Designing a minibinder against a bacterial methyltransferase domain-containing protein

The surface our binder covers is made mostly of loops, bordered by parts of helices and strands. It mixes prolines, leucines and aromatic rings with charged side chains and exposed backbone. It belongs to our target, a bacterial methyltransferase domain-containing protein, of which we may be seeing just one domain.

Here is the target: MFFKCSICDEKLKRGYKTLACENNHTFDIAKEGYSNLILGHKKSKYDKKLFIARRELNDSSNLYSILISKIIEIIKKYEIKTKNNVIDVGTGEGYILNEISKTFLGENEFLGIDIAKEGVKKAAKSYKNINWLVADLADIPVMNGNVDFLINVLSPSNYDEFKRVLDKEGKLIKIIPNSDYLKEIRNIVFSNHKNKDYDNSDVIDLFEANFNKIEMIDISYKVKLNKEELNKLLDMTPLTWNLSNVEKEGIIKKNLSEITMSFKVLVGGFKTS

And here is the starting minibinder, 66 residues long: DWRRRFKNFDFSYFQFVLSAALYRRGGGGNDEAILDLVDFLFDYYFNPRDPDLRRYFIDLIRRRRR

The predicted pose of the binder on its target:
């Protein structure tokens, strides 16, 4: 997999503790093992605590286990090479991509990208056998046609960039929430309305405008969380991160036994002419 | 112009979060709590040096508030 310079679009080459292009644009490789391809200073107020909570919840629970198993099944179904290049766009702190990578020991190459430096830094510190880049969705740091599988989990998509980086036989694996995702928490926060305003049909329509829909799979399961794990979920999800400690404790006191994980998985390929 | 730039961008999880925030109990009836959430989502998901992307989300929120 060939990485692309964010300044001039030329191929990046790995040197001693740097990535550099032929035009002498250089990007340091941090001691944790990631590189930041975003130019200029970006401050984030919402980064470290969220990623700590997400990692701890992922380490202690099976919150994403069924989803991860489905993604692995799809990669195995559609792989046609002995060495596949796999990218996770919106990788966060890297847990999901790392779990996927464990099944494909050997010659596959994995890249996780996110704009959130603190997530990518945590991923690089924890998971040494995967490439980690801080990058913008508007400019994915991979050369044209270099990706066999593009994974996008509960994160924004740029379909023009996805088409640019995907090999002609490559597959997009996009995960979006269903209307009942986290319904137990949403029913508490969402006091007098059913969340009927969220409908993923527009998302599916845009996907089909850009890719041939090969599969569309619904996944629904429940996860038991203890009170400590539920508190970490409240810290990591944007739905509840703005709540006061008193409000979060009020949710914990309702003794929720289960959390609904509900996703639609979209598998896309290039449209045939 | 700026609407064409985001023609093939999908913000499904962002829209999912925003829909819940509009109906939050104890309501940020005005906009300050909603604008804080928009700023968080920009900081979390995007490089917000582009004012057109922020304008797009504010416009999306306004259409959903009716």
């Amino acid at each position: 997999m060939f990485f692309k310079c964010s300044i001039c679009d030329e191929k990046l080459k790995r040197g001693y503790k740097t990535l550099a292009c032929e035009n002498n644009h250089t990007f340091d490789i941090a001691k944790e093992g990631y590189s930041n391809l975003i130019l200029g200073h970006k401050k984030s107020k919402y980064d470290k605590k969220l990623f700590i909570a997400r990692r701890e919840l992922n380490d202690s629970s099976n919150l994403y286990s069924i989803l991860i198993s489905k993604i692995i099944e799809i990669i195995k179904k559609y792989e046609i090479k002995t060495k596949n290049n796999v990218i996770d766009v919106g990788t966060g702190e890297g847990y999901i991509l790392n779990e996927i990578s464990k099944t494909f020991l050997g010659e596959n190459e994995f890249l996780g990208i996110d704009i959130a430096k603190e997530g990518v830094k945590k991923a690089a510190k924890s998971y040494k056998n995967i490439n980690w880049l801080v990058a913008d969705l508007a400019d994915i740091p991979v050369m044209n046609g270099n990706v066999d599988f593009l994974i996008n989990v509960l994160s924004p998509s740029n379909y023009d960039e996805f088409k640019r980086v995907l090999d002609k036989e490559g597959k997009l694996i996009k995960i979006i929430p269903n209307s009942d995702y986290l319904k137990e928490i949403r029913n508490i926060v969402f006091s007098n309305h059913k969340n009927k305003d969220y409908d993923n049909s527009d998302v599916i329509d845009l996907f089909e405008a850009n890719f041939n829909k090969i599969e569309m799979i619904d996944i629904s399961y429940k996860v038991k969380l203890n009170k400590e794990e539920l508190n970490k979920l409240l810290d990591m999800t944007p739905l509840t991160w703005n709540l006061s400690n008193v409000e979060k404790e009020g949710i914990i006191k309702k003794n929720l036994s289960e959390i609904t994980m509900s996703f639609k998985v979209l598998v896309g390929g290039f449209k045939t002419s | 112009d700026w609407r064409r730039r985001f023609k093939n961008f999908d913000f499904s999880y962002f829209q999912f979060v925003l829909s819940a925030a509009l109906y939050r109990r104890g309501g940020g009836g005005n906009d300050e709590a909603i604008l804080d959430l928009v700023d968080f989502l920009f900081d979390y998901y995007f490089n917000p040096r582009d004012p057109d992307l922020r304008r797009y989300f504010i416009d999306l929120i306004r259409r959903r508030r009716r």

Nothing here is measured in a laboratory: the structures are computed, and each effect is judged from the modelled interface. Every design is made from, and compared with, the best one so far, which we call the current lead.

What happens if we change the binder's phenylalanine 9 to tyrosine, phenylalanine 40 to glutamine, aspartate 43 to serine and asparagine 47 to glycine? Together they are expected to enhance affinity, and this design becomes the current lead. Binder Tyr9 still lies against target Leu137 and Asn158 and adds a hydrogen bond to the latter. Binder Gln40 trades the old ring's contacts with target Tyr46, Pro238 and Trp241 for a hydrogen bond to Asn242. Binder position 43 loses a backbone hydrogen bond to target Lys42, and position 47 stays peripheral. The new bonds to asparagines may help, but we cannot credit any single mutation.

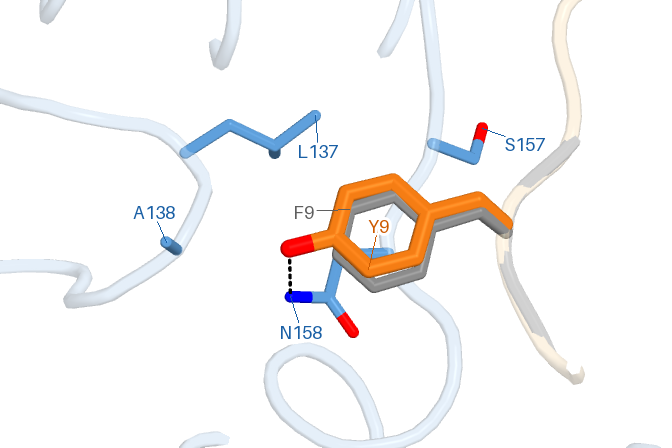
Phenylalanine 9 to tyrosine, with the old side chain gray, the new one orange, and target Leu137, Ala138, Ser157 and Asn158 blue. The close-ups each come from a single predicted structure, whose polar contacts are dashed; the discussion ignores those that don't recur across predictions.

What about serine 12 to alanine, alanine 21 to proline and arginine 25 to tyrosine? Predicted affinity stays about the same, so we keep the current lead. Binder Ala12 remains against target Ile176 and Val203 and gains a backbone hydrogen bond to Tyr198, while binder Pro21 settles against target Phe190. Binder position 25, however, lets go of target Val189 and Phe190. Gains and losses may cancel.

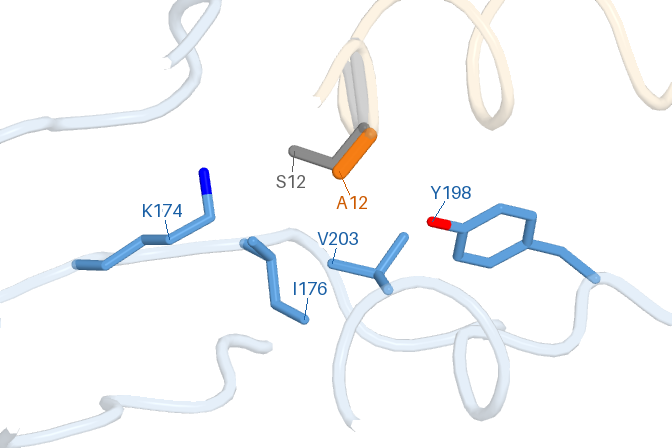
Serine 12 to alanine, beside target Lys174, Ile176, Tyr198 and Val203.

How does phenylalanine 16 to leucine fare? It is expected to leave affinity essentially unchanged, and is not carried forward. The ring, on the binder's second helix, sits among target Pro177, Tyr181, Arg186, Tyr198 and Leu239. Leucine keeps the proline and tyrosine contacts, which suggests that a smaller hydrophobic side chain fills enough of this pocket.

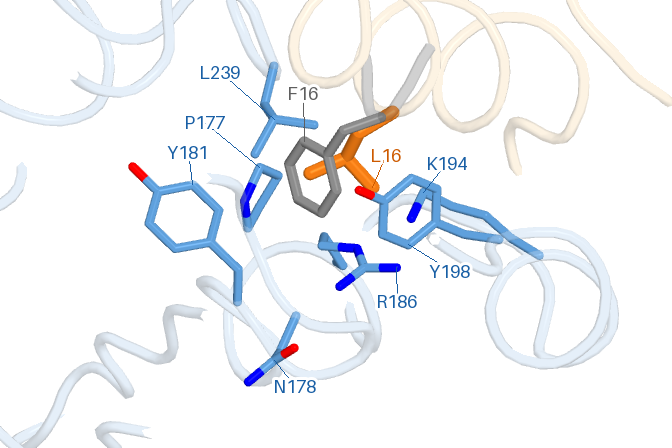
Phenylalanine 16 to leucine, among target Pro177, Tyr181, Arg186, Tyr198 and Leu239.

On the same helix, what would you expect from tyrosine 13 to lysine? Modelled affinity hardly moves, and the current lead stands. The hydrogen bond to target Thr237 goes, but contact with target Leu154 and Pro238 survives. The hydrocarbon stretch of lysine can probably stand in for the ring.

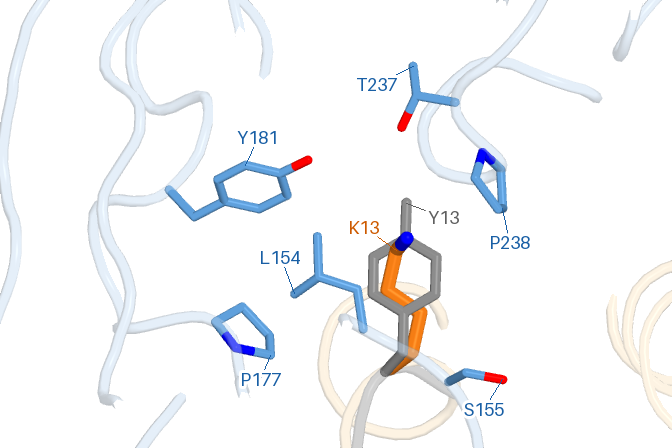
Tyrosine 13 to lysine, near target Leu154, Thr237 and Pro238.

Moving to the third helix, what does leucine 37 to methionine do? No real change in affinity is expected, so leucine stays. It only grazes target Asn242, whereas methionine reaches far enough to rest against it. A nonpolar chain meeting a polar amide presumably earns little.

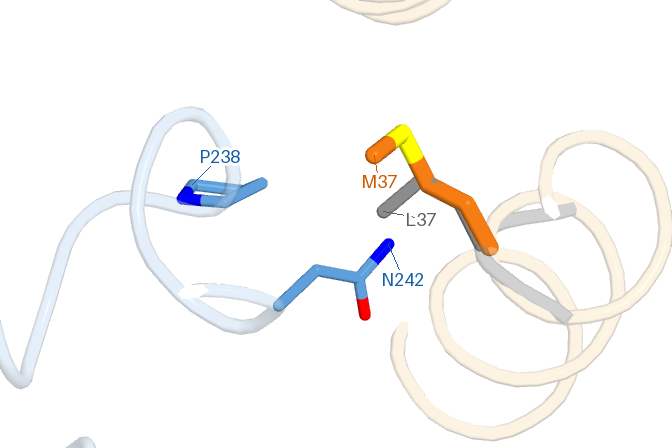
Leucine 37 to methionine, with target Pro238 and Asn242.

And arginine 25 to tyrosine on its own? This is predicted to be about neutral for affinity, and we leave it behind. The arginine lies against target Val189 and Phe190 and shares a backbone hydrogen bond with the valine, while the tyrosine merely brushes target Asn242. Those arginine contacts therefore seem dispensable.

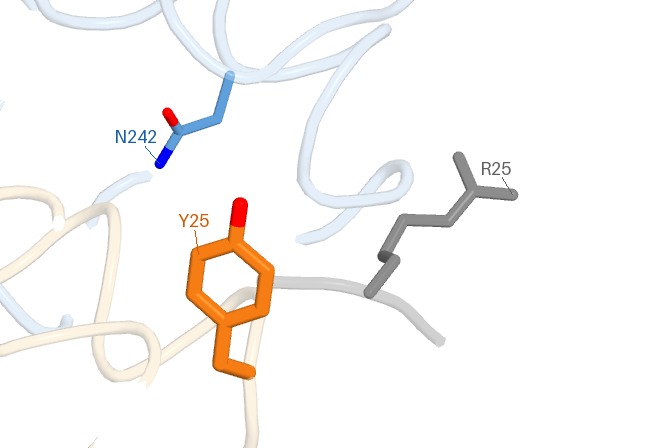
Arginine 25 to tyrosine near target Asn242, with the old binder laid onto the new pose.

What follows from aspartate 10 to leucine, in the loop before the second helix? It is expected to reduce affinity, so aspartate stays. Binder Asp10 forms a salt bridge with target Lys174, leans on Tyr159 and pairs its backbone with that of Ser157. Leucine keeps only a faint contact with that serine, and nearby binder Asn8 loses its hydrogen bonds to target Tyr159 and Asn210. The charge pair plausibly holds this whole loop in register.

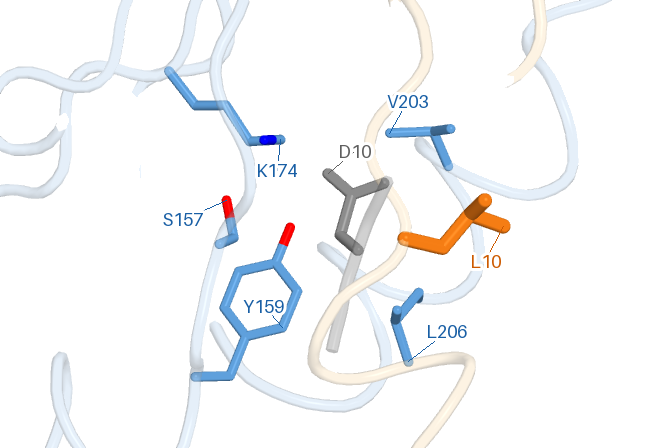
Aspartate 10 to leucine, beside target Ser157, Tyr159 and Lys174.

What if we take phenylalanine 46 to leucine, at the end of the third helix? The mutation is expected to enhance affinity, and it joins the current lead. Both side chains rest on target Pro156, and elsewhere binder Asp10 gains closer contact with target Lys174. A smaller aliphatic group may let the binder seat more comfortably, though the local contacts do not show why.

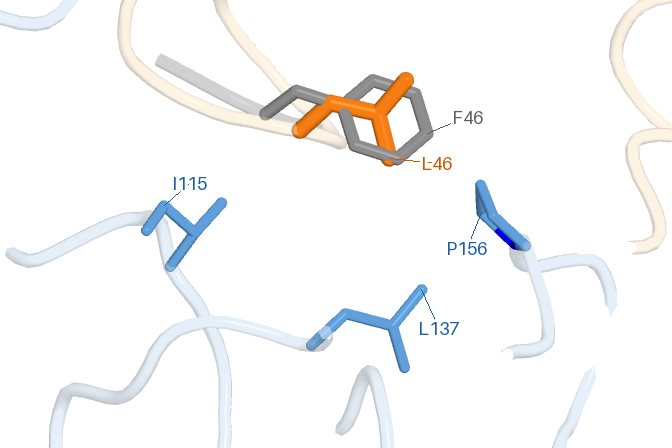
Phenylalanine 46 to leucine, with target Ile115, Leu137 and Pro156.

Where does a further step, leucine 46 to valine, take us? Expected affinity is about level, so we keep leucine. Valine still reaches target Pro156, although binder Asn8 loses its hydrogen bond to target Asn210. Either branched aliphatic residue appears to suit this spot.

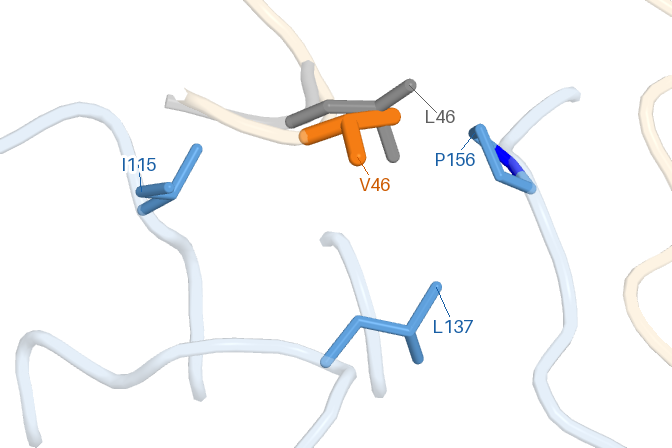
Leucine 46 to valine, with target Ile115, Leu137 and Pro156.

What is the effect of removing a hydroxyl, with tyrosine 44 to phenylalanine? Computed affinity is much as before, and the current lead is unchanged. Both rings touch target Leu50 and Trp241, and phenylalanine also meets Asp47 and Phe51. The ring, more than its hydroxyl, seems to be what this largely hydrophobic patch uses.

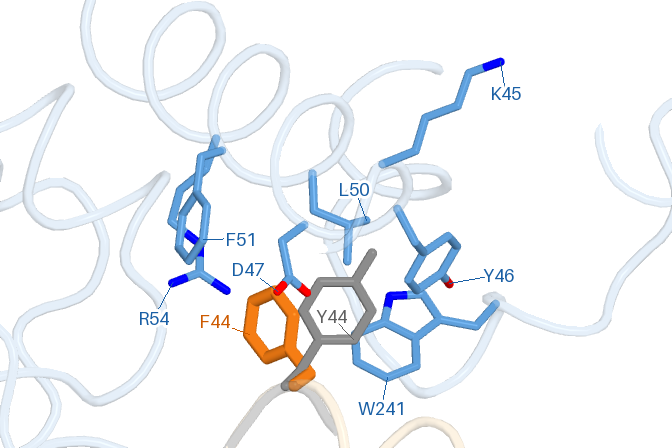
Tyrosine 44 to phenylalanine, among target Asp47, Leu50, Phe51 and Trp241.

How about asparagine 8 to phenylalanine, phenylalanine 16 to aspartate, glutamine 40 to proline and tyrosine 44 to glutamate? This design is expected to reduce affinity greatly, and is set aside. The binder can no longer be placed reliably, so we can reason only from the old contacts. Phenylalanine cannot make the side-chain hydrogen bonds of binder Asn8 to target Asp160 and Asn210. Acids replace the rings that lay by target Tyr181 and Leu50, and proline may distort the binder helix facing target Trp241 and Asn242. Any of these could contribute.

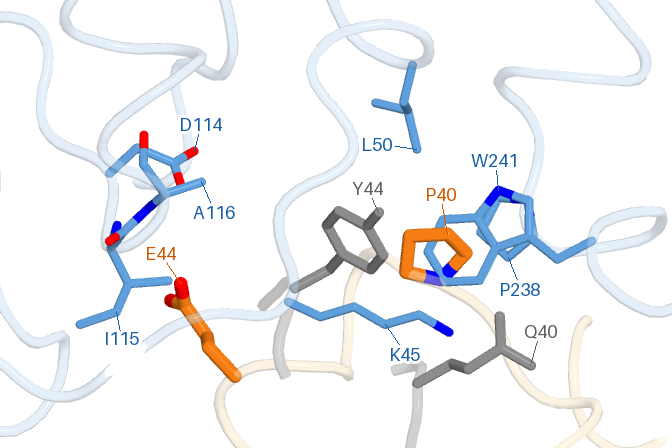
Tyrosine 44 to glutamate and glutamine 40 to proline, laid onto the earlier design's pose near target Leu50, Pro238 and Trp241.

What comes of combining phenylalanine 16 to leucine, arginine 24 to glycine and leucine 46 to phenylalanine? Predicted affinity falls, and none of them is kept. Binder Leu16 again reaches less of its pocket, while binder Phe46 stays on target Pro156. Binder Gly24 gives up a salt bridge to target Glu247, a hydrogen bond to the Asn242 backbone and most contact with Phe190. Leucine at position 16 was neutral alone, so suspicion falls on the reversal of the gain at position 46 and on glycine, which also tends to loosen helices.

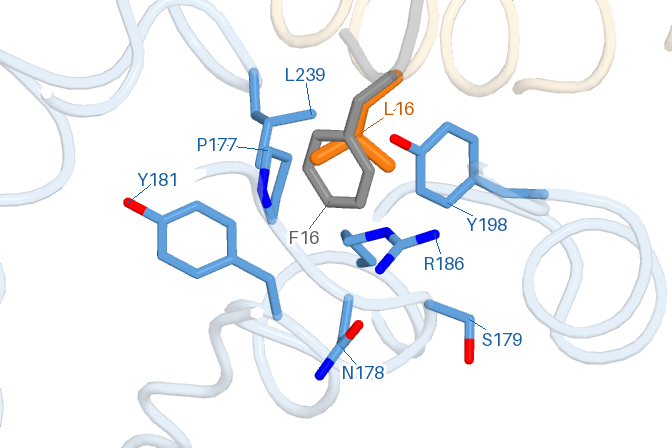
Phenylalanine 16 to leucine, surrounded by target Pro177, Ser179, Tyr181 and Tyr198.

In the loop after the third helix, what does proline 48 to serine bring? It is expected to enhance affinity, giving us a new current lead. Either residue only skims target Lys42. Elsewhere binder Gln40 gains contact with target Tyr46, while binder Arg49 approaches the similarly charged target Lys45. A freer loop might let the helix settle, but the contacts offer no clear explanation.

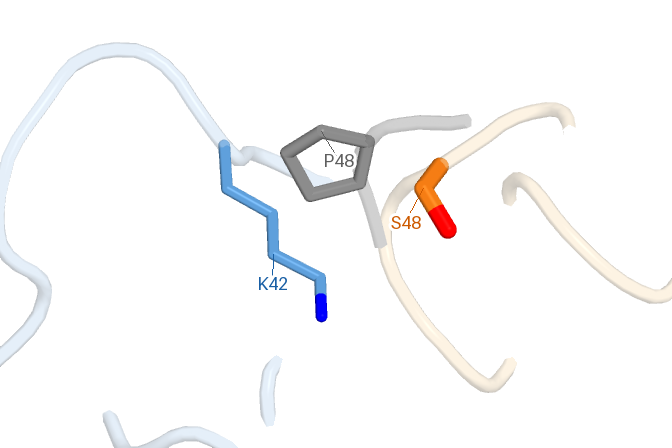
Proline 48 to serine, beside target Lys42.

What do you make of tyrosine 9 to leucine, leucine 37 to glutamine and arginine 64 to glutamate? A large reduction in affinity is expected, so the current lead holds. Binder Leu9 still touches target Asn158 but loses the hydrogen bond to it and the contact with Leu137. Binder Gln37 comes up against target Asn242. On the binder's fourth helix, Glu64 forfeits a salt bridge with target Asp202. The losses at positions 9 and 64 are both plausible causes, and this design cannot separate them.

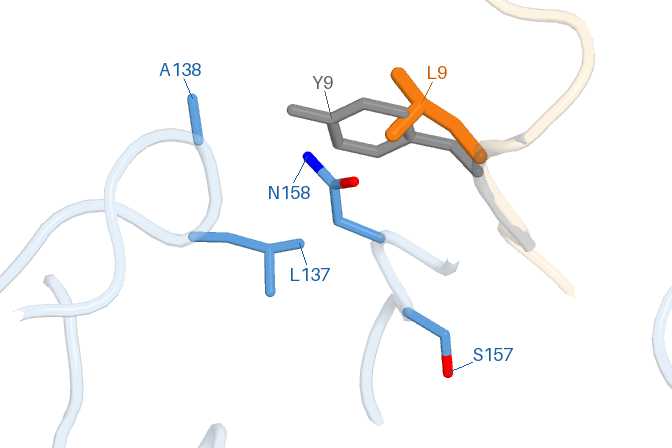
Tyrosine 9 to leucine, with target Leu137, Ala138, Ser157 and Asn158.

How does the second helix respond to tyrosine 13 to proline, alanine 20 to aspartate and arginine 24 to alanine? The combination is expected to enhance affinity, and all three enter the current lead. Binder Pro13 keeps target Leu154 and exchanges Pro177 and Pro238 for Ser155 and Pro156. It sits near the start of its helix, where proline is most easily tolerated. Binder Asp20 adds a salt bridge to target Arg186, and both it and binder Ala24 touch target Phe190. The bridge to target Glu247 disappears, so it seems inessential, but which mutation drives the gain remains open.

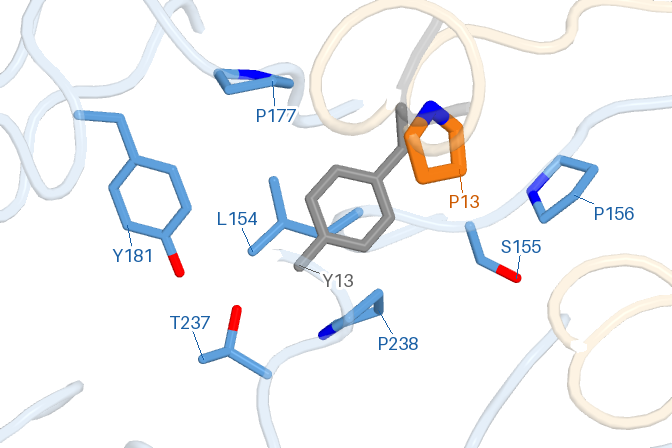
Tyrosine 13 to proline, near target Leu154, Ser155, Pro156 and Pro238.

What happens with asparagine 8 to aspartate, alanine 24 to arginine, glutamine 40 to asparagine and arginine 64 to alanine? These are expected to reduce affinity sharply, and are not kept. Binder Asp8 retains its backbone pairing with target Tyr159, but loses the hydrogen bonds to Asp160 and Asn210 and puts a negative charge beside that aspartate. Binder Asn40 lacks the bond to target Asn242, binder Arg24 adds contact with target Val189, and binder Ala64 loses a slight touch on target Asp202. Repulsion at position 8 is a reasonable suspect, though it is not tested alone.

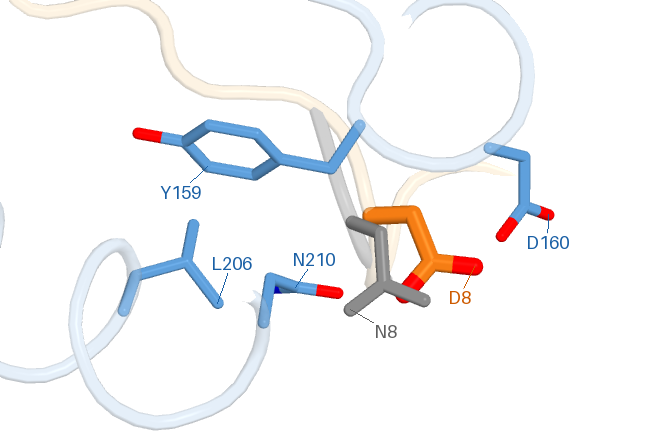
Asparagine 8 to aspartate, beside target Tyr159, Asp160, Leu206 and Asn210.

And what of arginine 63 to lysine, on the fourth helix? Predicted affinity drops steeply, so arginine stays. Neither side chain makes lasting contact with the target. Farther away, binder Asp10, Ser12 and Leu46 lose close packing with target Ser157, Ile176 and Leu137, respectively. An indirect effect on the binder's fold or seating is possible, but the contacts do not account for so large a change.

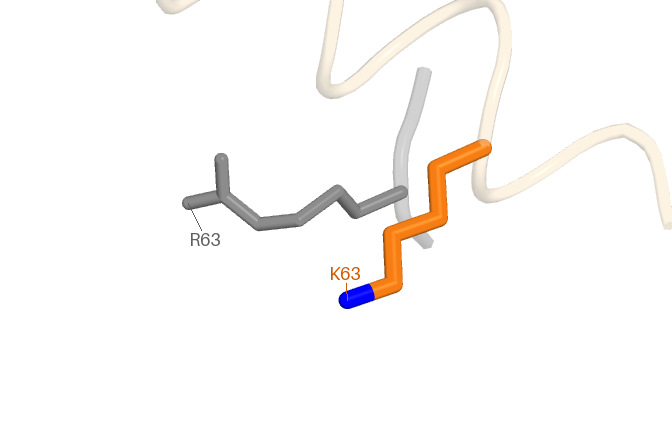
Arginine 63 to lysine, with the old binder laid onto the new pose and no target residue near enough to draw.

The best design overall is therefore the one that introduces proline 13, aspartate 20 and alanine 24, on top of the binder's Tyr9, Gln40, Ser43, Leu46, Gly47 and Ser48. Its interface is modelled with confidence, and its predicted affinity is far better than that of the starting design.

Its sequence is: DWRRRFKNYDFSPFQFVLSDALYARGGGGNDEAILDLVDQLFSYYLGSRDPDLRRYFIDLIRRRRR

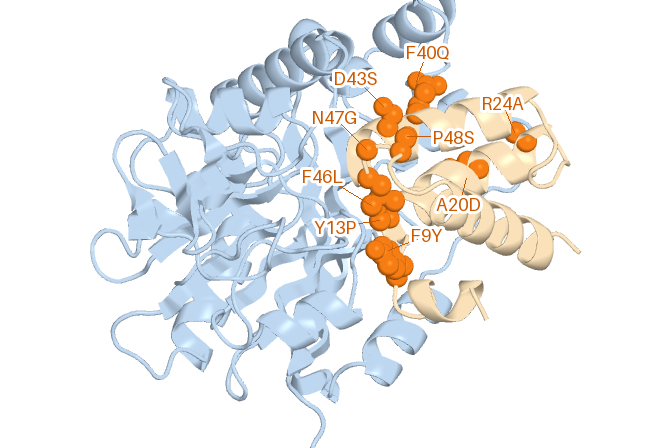
The whole final complex, with the target pale blue, the binder pale orange and side chains that differ from the start as orange spheres.

So what does this target want from a binder? The predictions favor a loop that pairs its backbone with target Ser157 and Tyr159. In that loop they favor a neutral amide at position 8 beside target Asp160, a tyrosine at 9 for target Leu137 and Asn158, and an acid at 10 for target Lys174. Of these, only the acid is tested alone.

Along the binder's helices, they favor a hydrophobic side chain at 16 among target Pro177, Tyr181 and Tyr198, an aromatic ring at 44 by target Leu50 and Trp241, and leucine or valine at 46 on target Pro156. Proline at 13, an acid at 20 facing target Arg186 and glutamine at 40 reaching target Asn242 each belong to a favored combination. Away from the main contacts, serine is preferred to proline at binder position 48, and arginine to lysine at 63.

The predictions argue against trading the binder's acid at 10 for a hydrophobic residue or restoring the ring at 46. More tentatively, they argue against acids at 8, 16, 44 or 64, proline at 40, and giving up the tyrosine at 9.